# Side-chain changes in a minibinder modelled against ribosomal protein bS16c

A tyrosine stood at the centre of the modelled binding site on small ribosomal subunit protein bS16c, projecting from a target strand that paired with a strand of a 92-residue minibinder. All structures and binding outcomes described here were computed, and none was measured.

Target sequence: MVKLRLKRCGRKQRAAVYRIIAIDVRSRREGRDLRKVGFYDPIKNQTYLNVPAILYFLEKGAQPTGTVHDILKKAGVFTELHLNQ

Starting binder sequence: GDDSDYKYFIHLIKPSPEEQREYAKANGDKEEDLEKSARLKLKPGMRAVVNIKRKKGKYSLMIRIKSKEEPSEEEAYRIMEKGKKAALKALQ

Modelled complex:
């Protein structure tokens, strides 16, 4: 099963920047992030989305976590998904 | 090429409390909800439009980027800053 989730990347003293990643949660190997599809900077309150990559994983059944789901909803990505089906 | 060669990227920006006050001042402290857009001047092969909305007293920005290649993280931050400035100018 592939999930779209936030992954913290950065030093604790520097506000953490999160990557939005596609990850196969059934794999046992460390660092098996399939692909980075965006990032979220909570200090600057800025989110970046690679829409083609996100649509690819959603069409393959990837499950976004609650926070990623809200981000994608606000961006209108789910509307784009329905138009491309 | 044409638009079929372009990839699509989105920035969502929630302005800080200080930025919220700047946008409100630029809008003349008007209370009405609004939506405005502005084009960003970016390098060849990259186009973007910032959309700024005011709803329930708060501003939010969305930048829609069409680009032949994915922007780097550094480029993405520069585009976000350009979008914040363009949105401010669009309100004035």
């Amino acid at each position: 099963m592939v999930k779209l989730r936030l992954k913290r990347c950065g030093r604790k003293q520097r506000a953490a920047v999160y990557r939005i990643i596609a990850i196969d949660v059934r794999s046992r190997r460390e660092g098996r992030d399939l692909r980075k599809v965006g990032f979220y900077d909570p200090i600057k309150n800025q989110t970046y989305l690679n829409v083609p990559a996100i649509l690819y994983f959603l069409e393959k059944g990837a499950q976004p976590t609650g926070t990623v789901h809200d981000i994608l909803k606000k961006a209108g990505v789910f509307t784009e998904l329905h138009l491309n089906q | 090429g044409d638009d079929s060669d372009y990839k699509y990227f989105i920035h969502l920006i929630k302005p800080s409390p200080e930025e919220q006050r700047e946008y409100a001042k630029a809008n003349g402290d008007k209370e009405e909800d609004l939506e405005k857009s502005a084009r960003l001047k970016l390098k060849p092969g990259m186009r973007a439009v910032v959309n700024i909305k005011r709803k329930k007293g708060k501003y939010s920005l969305m930048i829609r980027i069409k680009s032949k290649e994915e922007p780097s993280e550094e480029e993405a931050y520069r585009i976000m800053e350009k979008g914040k400035k363009a949105a401010l100018k669009a309100l004035q």

That tyrosine, target Tyr48, touched binder Phe9, His11 and Ala76. Along the binder's first strand, Tyr8, Ile10, Leu12 and Lys14 formed backbone hydrogen bonds with target Val51, Leu49, Thr47 and Asn45, respectively, while the binder's second helix lay across target Phe39. Each variant was made from the best design so far, and every change was in the binder.

## 1. p.Lys14Asn and p.Gln20Asn

Introduced into the starting design, p.Lys14Asn and p.Gln20Asn produced a predicted gain in binding. Binder residue 14 kept its backbone hydrogen bond to target Asn45, and residue 20, in the first helix, had no lasting contact before or after. Binder Leu12 gained contact with target Ile71, while the second helix lost some packing on target Phe39 and Asp41. These shifts did not clearly explain the gain, and neither change could be credited alone. Both were carried forward.

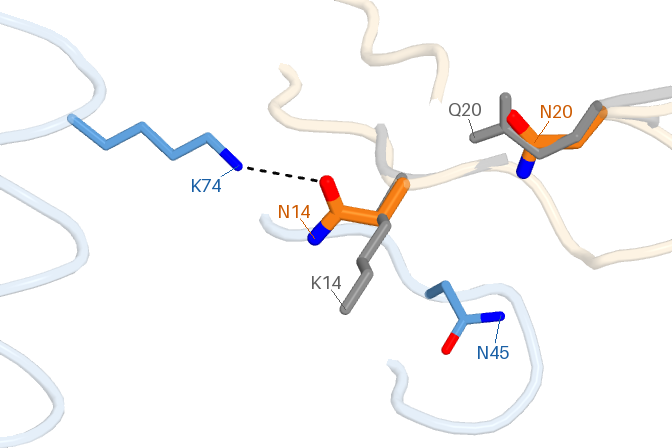
The p.Lys14Asn and p.Gln20Asn changes, with old side chains in gray, new ones in orange, and target Asn45 and Lys74 in blue. The close-ups each come from a single predicted structure, whose polar contacts are dashed; the text counts only contacts that most of the models share.

## 2. p.Glu69Lys

What p.Glu69Lys produced was essentially unaltered predicted binding. This loop position made no stable contact with the target as either glutamate or lysine, which probably explained why reversing its charge mattered so little. The change was not kept.

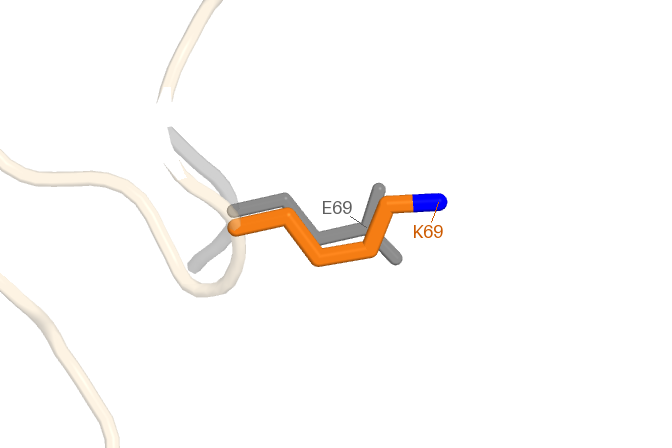
The p.Glu69Lys change, with no target residue near enough to be drawn.

## 3. p.Leu12Tyr and p.Asn14Gln

In modelled binding, the variant carrying p.Leu12Tyr and p.Asn14Gln was impaired. Binder Leu12 had rested against target Ile71, Lys74 and Ala75, whereas tyrosine retained only Lys74 among these. Both strand positions kept their backbone pairing, and binder Gln14 added packing and a hydrogen bond to target Asn45. The aromatic ring may have fitted the target helix less well than leucine, although its effect was not isolated. Both changes were discarded.

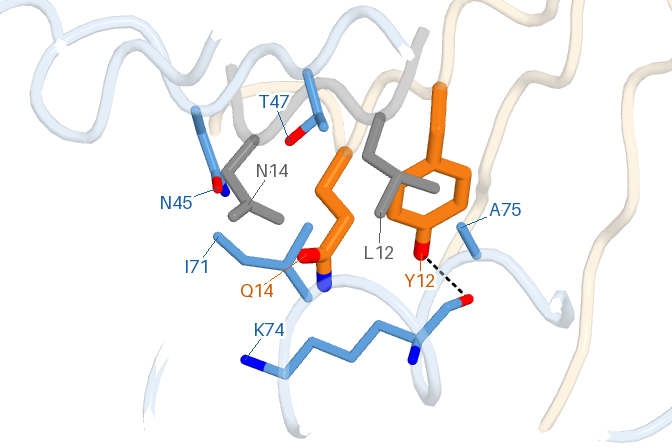
The p.Leu12Tyr and p.Asn14Gln changes beside target Asn45, Thr47, Ile71, Lys74 and Ala75.

## 4. p.His11Phe and p.Glu70Thr

Predicted binding under p.His11Phe and p.Glu70Thr was impaired. Phenylalanine lay against target Tyr48 as histidine had, but the shorter threonine in the binder loop gave up the glutamate's hydrogen bond to target Asn50 and only grazed Tyr48. Among other shifts, binder Ala76 exchanged target Tyr48 for Phe39. The missing hydrogen bond was a plausible cause, but the larger ring could also have contributed. Neither change was retained.

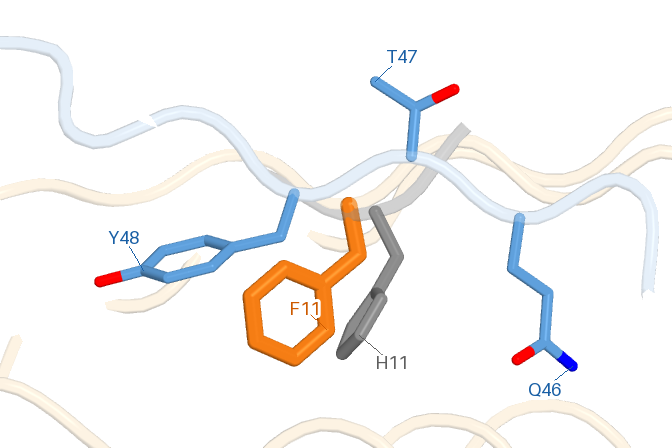
The p.His11Phe change beside target Gln46, Thr47 and Tyr48.

## 5. p.Met80Trp

Following p.Met80Trp, the target was expected to be bound less well than by the best design so far. Methionine in the binder's second helix had touched target Gln46, and tryptophan reached target Lys44 as well. Contacts alone did not explain the loss, though a rigid indole may have suited these polar neighbours less well than a flexible chain. Methionine stayed.

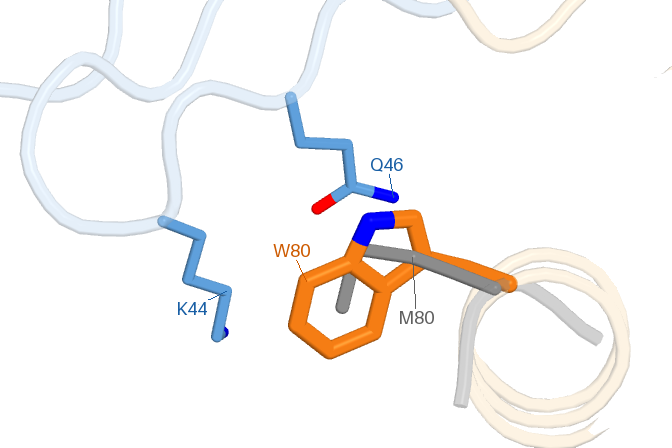
The p.Met80Trp change beside target Lys44 and Gln46.

## 6. p.Ile10Met

The computed verdict on p.Ile10Met was that binding worsened. From the middle of the paired strand, binder Ile10 had occupied a hydrophobic patch formed by target Leu49, Val51 and Ala75. Methionine kept the backbone pairing but no longer touched Ala75, and binder Leu12 lost target Ile71. An unbranched chain appeared to fill the patch less well, so isoleucine remained.

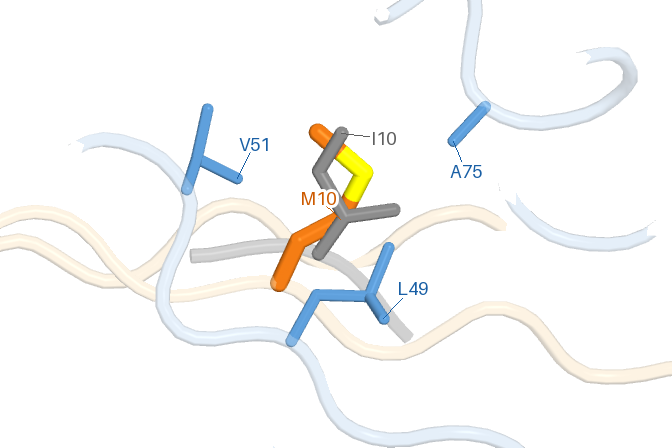
The p.Ile10Met change beside target Leu49, Val51 and Ala75.

## 7. p.Ile10Trp

Introduced into the best design so far, p.Ile10Trp produced a large predicted loss in binding. Tryptophan still met target Leu49 and Val51, but reached Glu80 in place of Ala75. On either side, binder Tyr8 lost its packing on target Val51 and binder Leu12 parted from target Ile71. The ring was probably too bulky to sit here without disturbing its neighbours, and it was rejected.

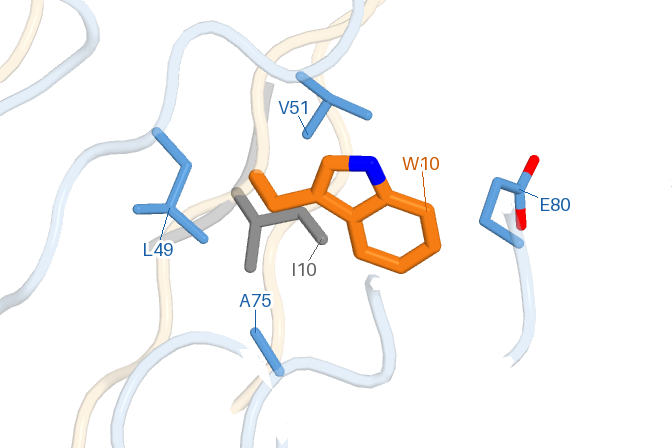
The p.Ile10Trp change beside target Leu49, Val51, Ala75 and Glu80.

## 8. p.Pro71Tyr and p.Ala76Tyr

What p.Pro71Tyr and p.Ala76Tyr produced together was much weaker predicted binding. In the binder loop, Tyr71 leaned on target Tyr48, which proline had only brushed. In the second helix, Tyr76 kept alanine's contact with target Tyr48 and added Phe39. The added contacts did not account for the loss; two new rings may have crowded this region or strained the binder's fold. Neither was carried forward.

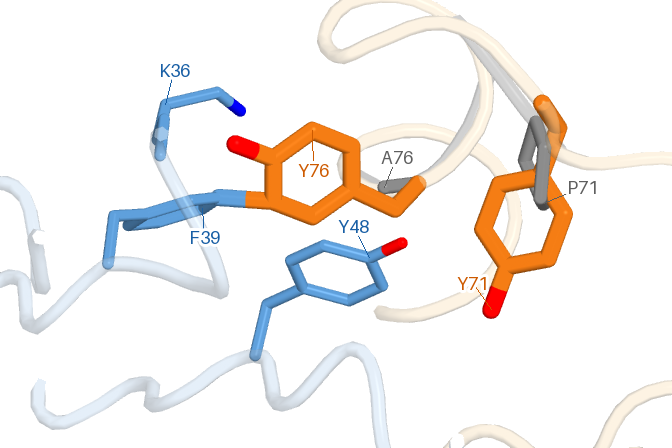
The p.Ala76Tyr and p.Pro71Tyr changes beside target Lys36, Phe39 and Tyr48.

## 9. p.His11Ile

In modelled binding, the p.His11Ile variant was improved. Isoleucine took over histidine's contact with target Tyr48, which also gained a hydrogen bond from binder Glu70 and packing from binder Pro71. Binder Asn14 settled against target Asn45, although binder Leu12 and Tyr77 lost target Ile71 and Lys44, respectively. Because β-branched residues favor extended backbones, isoleucine may have steadied the paired strand. This variant became the best design so far.

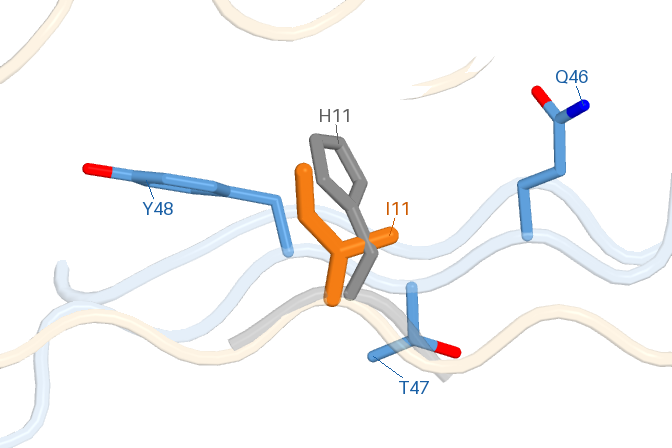
The p.His11Ile change beside target Gln46, Thr47 and Tyr48.

## 10. p.Leu12Lys

Predicted binding under p.Leu12Lys was severely impaired. Lysine preserved the backbone hydrogen bond to target Thr47 but lost leucine's packing against target Lys74 and Ala75, and binder Ile10 also lost Ala75. A positive charge was probably ill suited to a nonpolar contact next to a target lysine. Leucine was retained.

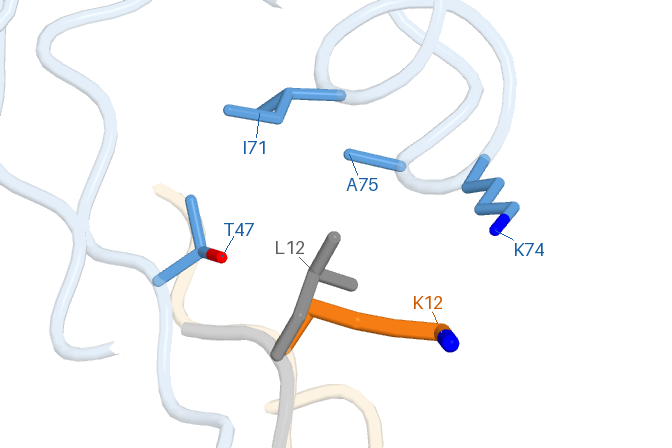
The p.Leu12Lys change beside target Thr47, Ile71, Lys74 and Ala75.

## 11. p.Ile10Pro

Following p.Ile10Pro, the target was expected to be bound far less well than by the best design so far. Proline kept a backbone hydrogen bond to target Leu49 and still touched Leu49 and Val51, but lost Ala75. Its ring also restricts the backbone and removes the amide hydrogen, so both strand geometry and packing may have suffered. The change was dropped.

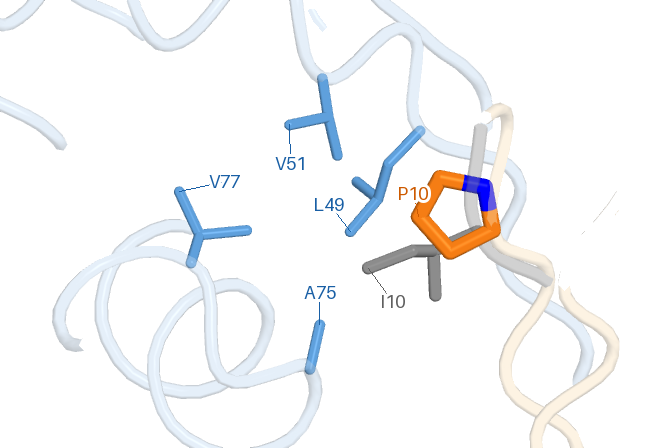
The p.Ile10Pro change beside target Leu49, Val51, Ala75 and Val77.

## 12. p.Tyr8Leu

The computed verdict on p.Tyr8Leu was that binding improved. Like tyrosine, leucine paired through its backbone with target Val51 and lay against target Val51 and Glu80. The new feature was a salt bridge from Arg64, in the binder's fourth strand, to target Glu80. The smaller side chain may have made room for these charges to meet. The change was carried forward.

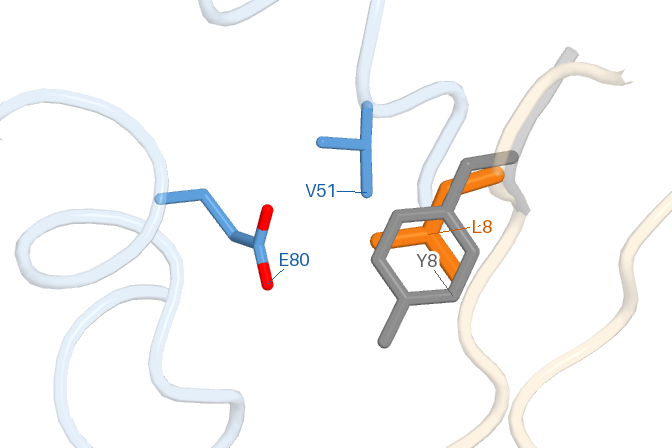
The p.Tyr8Leu change beside target Val51 and Glu80.

## 13. p.Glu81Asp

Introduced into the best design so far, p.Glu81Asp produced no appreciable difference in predicted binding. Glutamate in the binder's second helix had only skimmed target Gln46, and the shorter aspartate made no persistent contact. That marginal interaction seemed to contribute little, and the change was not adopted.

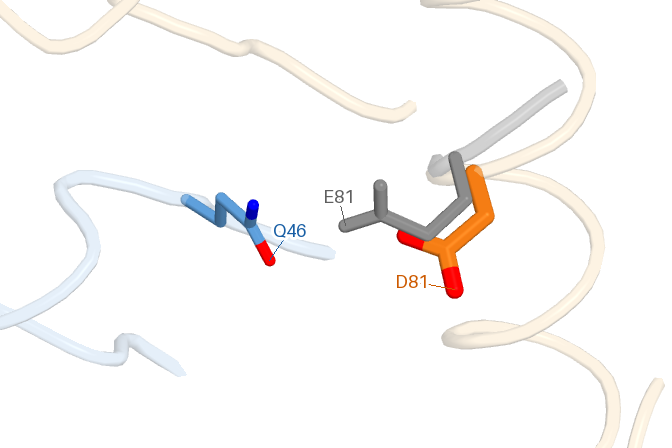
The p.Glu81Asp change beside target Gln46.

## 14. p.Phe9Val and p.Arg64Asn

What p.Phe9Val and p.Arg64Asn produced was much weaker modelled binding. Binder Phe9 had spanned target Tyr48 and Asn50, whereas valine reached only Tyr48. The neutral binder Asn64 lost the salt bridge to target Glu80, and binder Lys7 and Leu8 parted from target Pro52 and Glu80, respectively. Either change, or both, could have loosened this end of the interface. Neither was kept.

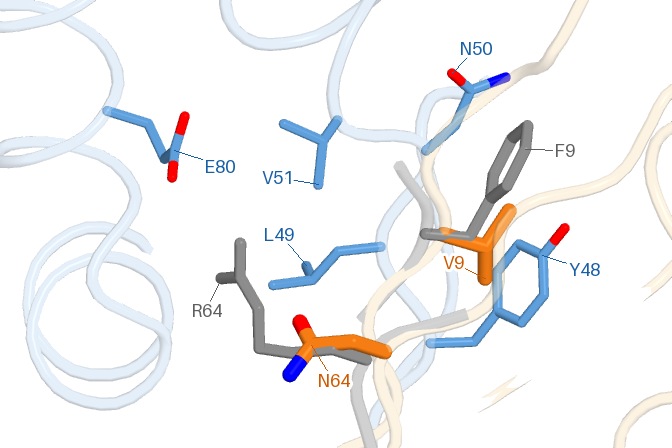
The p.Phe9Val and p.Arg64Asn changes beside target Tyr48, Leu49, Asn50, Val51 and Glu80.

## 15. p.Pro71Met

In predicted binding, the p.Pro71Met variant was effectively unchanged. Methionine rested on target Tyr48 as proline had, suggesting that either nonpolar side chain could supply this loop contact. Proline remained in the design.

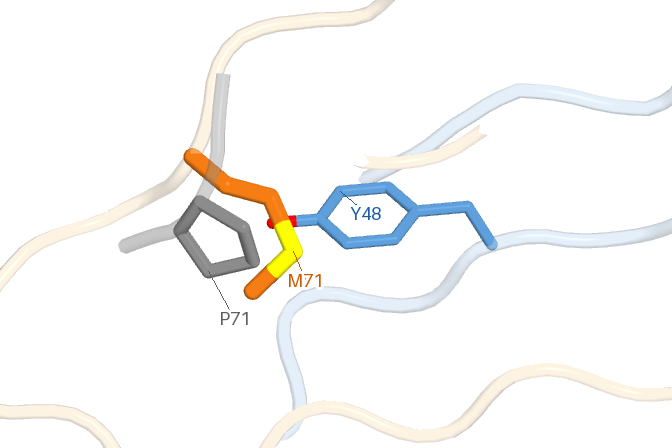
The p.Pro71Met change beside target Tyr48.

## 16. p.Ile10Glu and p.Glu73Asn

Computed binding under p.Ile10Glu and p.Glu73Asn was greatly impaired. Binder Glu10 kept its backbone pairing but lost packing against target Leu49 and Ala75, and brought a negative charge close to target Glu80. That residue also lost its contacts with binder Leu8 and Arg64. In the second helix, binder residue 73 touched target Phe39 before and after. Charge in the hydrophobic patch was thus the likelier cause, though it was not tested alone. Both changes were discarded.

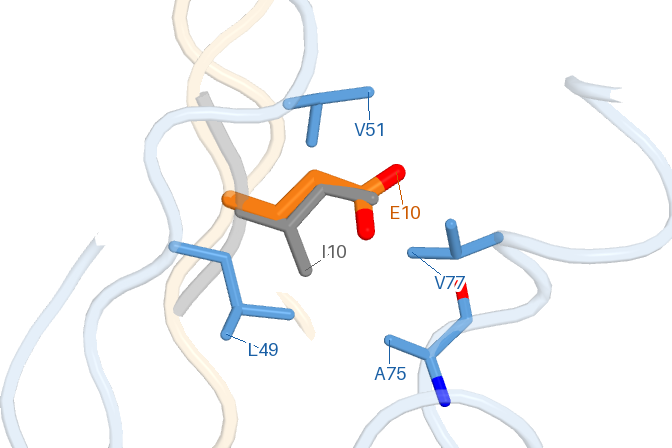
The p.Ile10Glu change beside target Leu49, Val51, Ala75 and Val77.

## 17. p.Phe9Gln and p.Pro71Trp

Following p.Phe9Gln and p.Pro71Trp, the target was predicted to be bound much more weakly than by the best design so far. Binder Gln9 touched and hydrogen-bonded to target Tyr48 but lost phenylalanine's contact with Asn50. Binder Trp71 spread beyond target Tyr48 onto Lys36 through Phe39 and Asn50, while binder Glu70 traded its hydrogen bond to target Tyr48 for a salt bridge to Arg35. The missing phenyl ring, a rearranged loop or both may have been responsible. Neither change was retained.

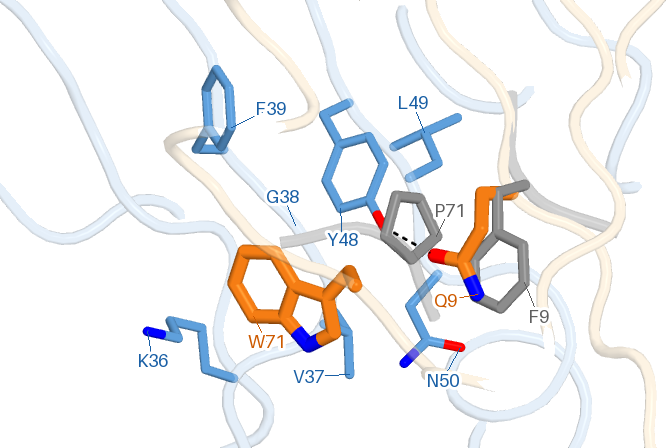
The p.Pro71Trp and p.Phe9Gln changes beside target Lys36 through Phe39 and Tyr48 through Asn50.

## 18. p.Ile11Thr

The computed verdict on p.Ile11Thr was that binding held steady. By this stage binder Ile11 made only glancing contact with target Thr47 and Tyr48. Threonine sat against Tyr48, while binder Ile10 lost its packing on target Leu49. Since threonine is also β-branched, the result suggested that strand preference mattered more than hydrophobicity at position 11. Isoleucine was kept.

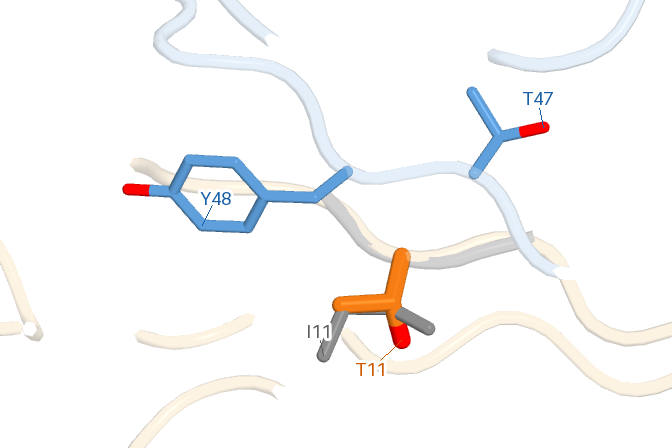
The p.Ile11Thr change beside target Thr47 and Tyr48.

## 19. p.Ile10Thr and p.Pro71Ile

Introduced into the best design so far, p.Ile10Thr and p.Pro71Ile produced a large loss in predicted binding. Binder Thr10 kept its backbone hydrogen bond but none of the packing against target Leu49, Val51 and Ala75. Binder Leu8 also lost target Val51 and Glu80, including its backbone pairing. Because binder Ile71 preserved the loop's contact with target Tyr48, the smaller, polar threonine was the more probable cause, although its effect was not isolated. Both changes were rejected.

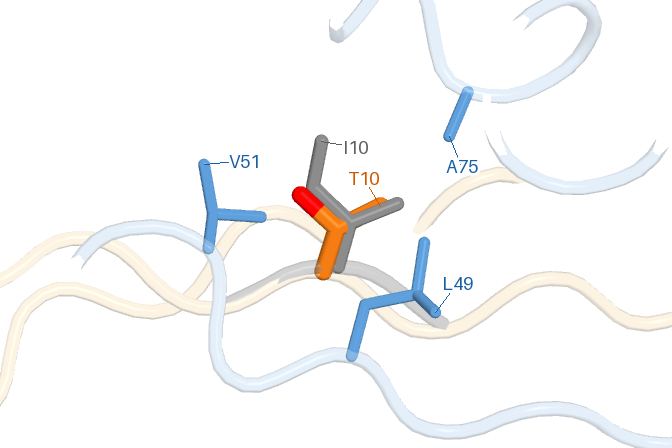
The p.Ile10Thr change beside target Leu49, Val51 and Ala75.

## The resulting design and the preferences of the site

The best design overall was variant 12, which carried p.Tyr8Leu, p.His11Ile, p.Lys14Asn and p.Gln20Asn. It was predicted to bind far better than the starting design, and its interface was modelled with confidence.

Final binder sequence: GDDSDYKLFIILINPSPEENREYAKANGDKEEDLEKSARLKLKPGMRAVVNIKRKKGKYSLMIRIKSKEEPSEEEAYRIMEKGKKAALKALQ

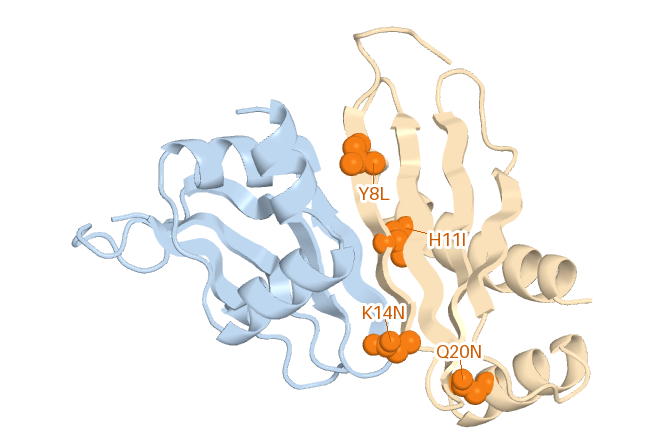
The whole final complex, with the target in pale blue, the binder in pale orange and the side chains that differ from the start as orange spheres.

The predictions favored a binder strand paired with target Asn45 through Val51, with branched aliphatic side chains along one face. Binder Ile10, against target Leu49, Val51 and Ala75, was especially demanding, as every variant that replaced it fared worse. Leucine was preferred at binder position 12, beside target Ala75, and at position 8, where it accompanied a salt bridge from binder Arg64 to target Glu80.

On the other face, the predictions favored a β-branched residue at binder position 11. They also favored keeping binder Phe9 and the hydrogen-bonding Glu70 against target Tyr48 and Asn50, and a small Ala76 near target Phe39, although the evidence for these, as for Arg64, came from paired changes. Binder position 71 accepted proline or methionine.

The features to avoid, according to the predictions, were charge at binder positions 10 and 12, proline or a polar side chain at 10, and large rings at 10 and 80 and possibly at 12, 71 and 76. Bulky side chains often touched more of the target, yet the modelled site favored compact nonpolar packing along an intact strand pairing.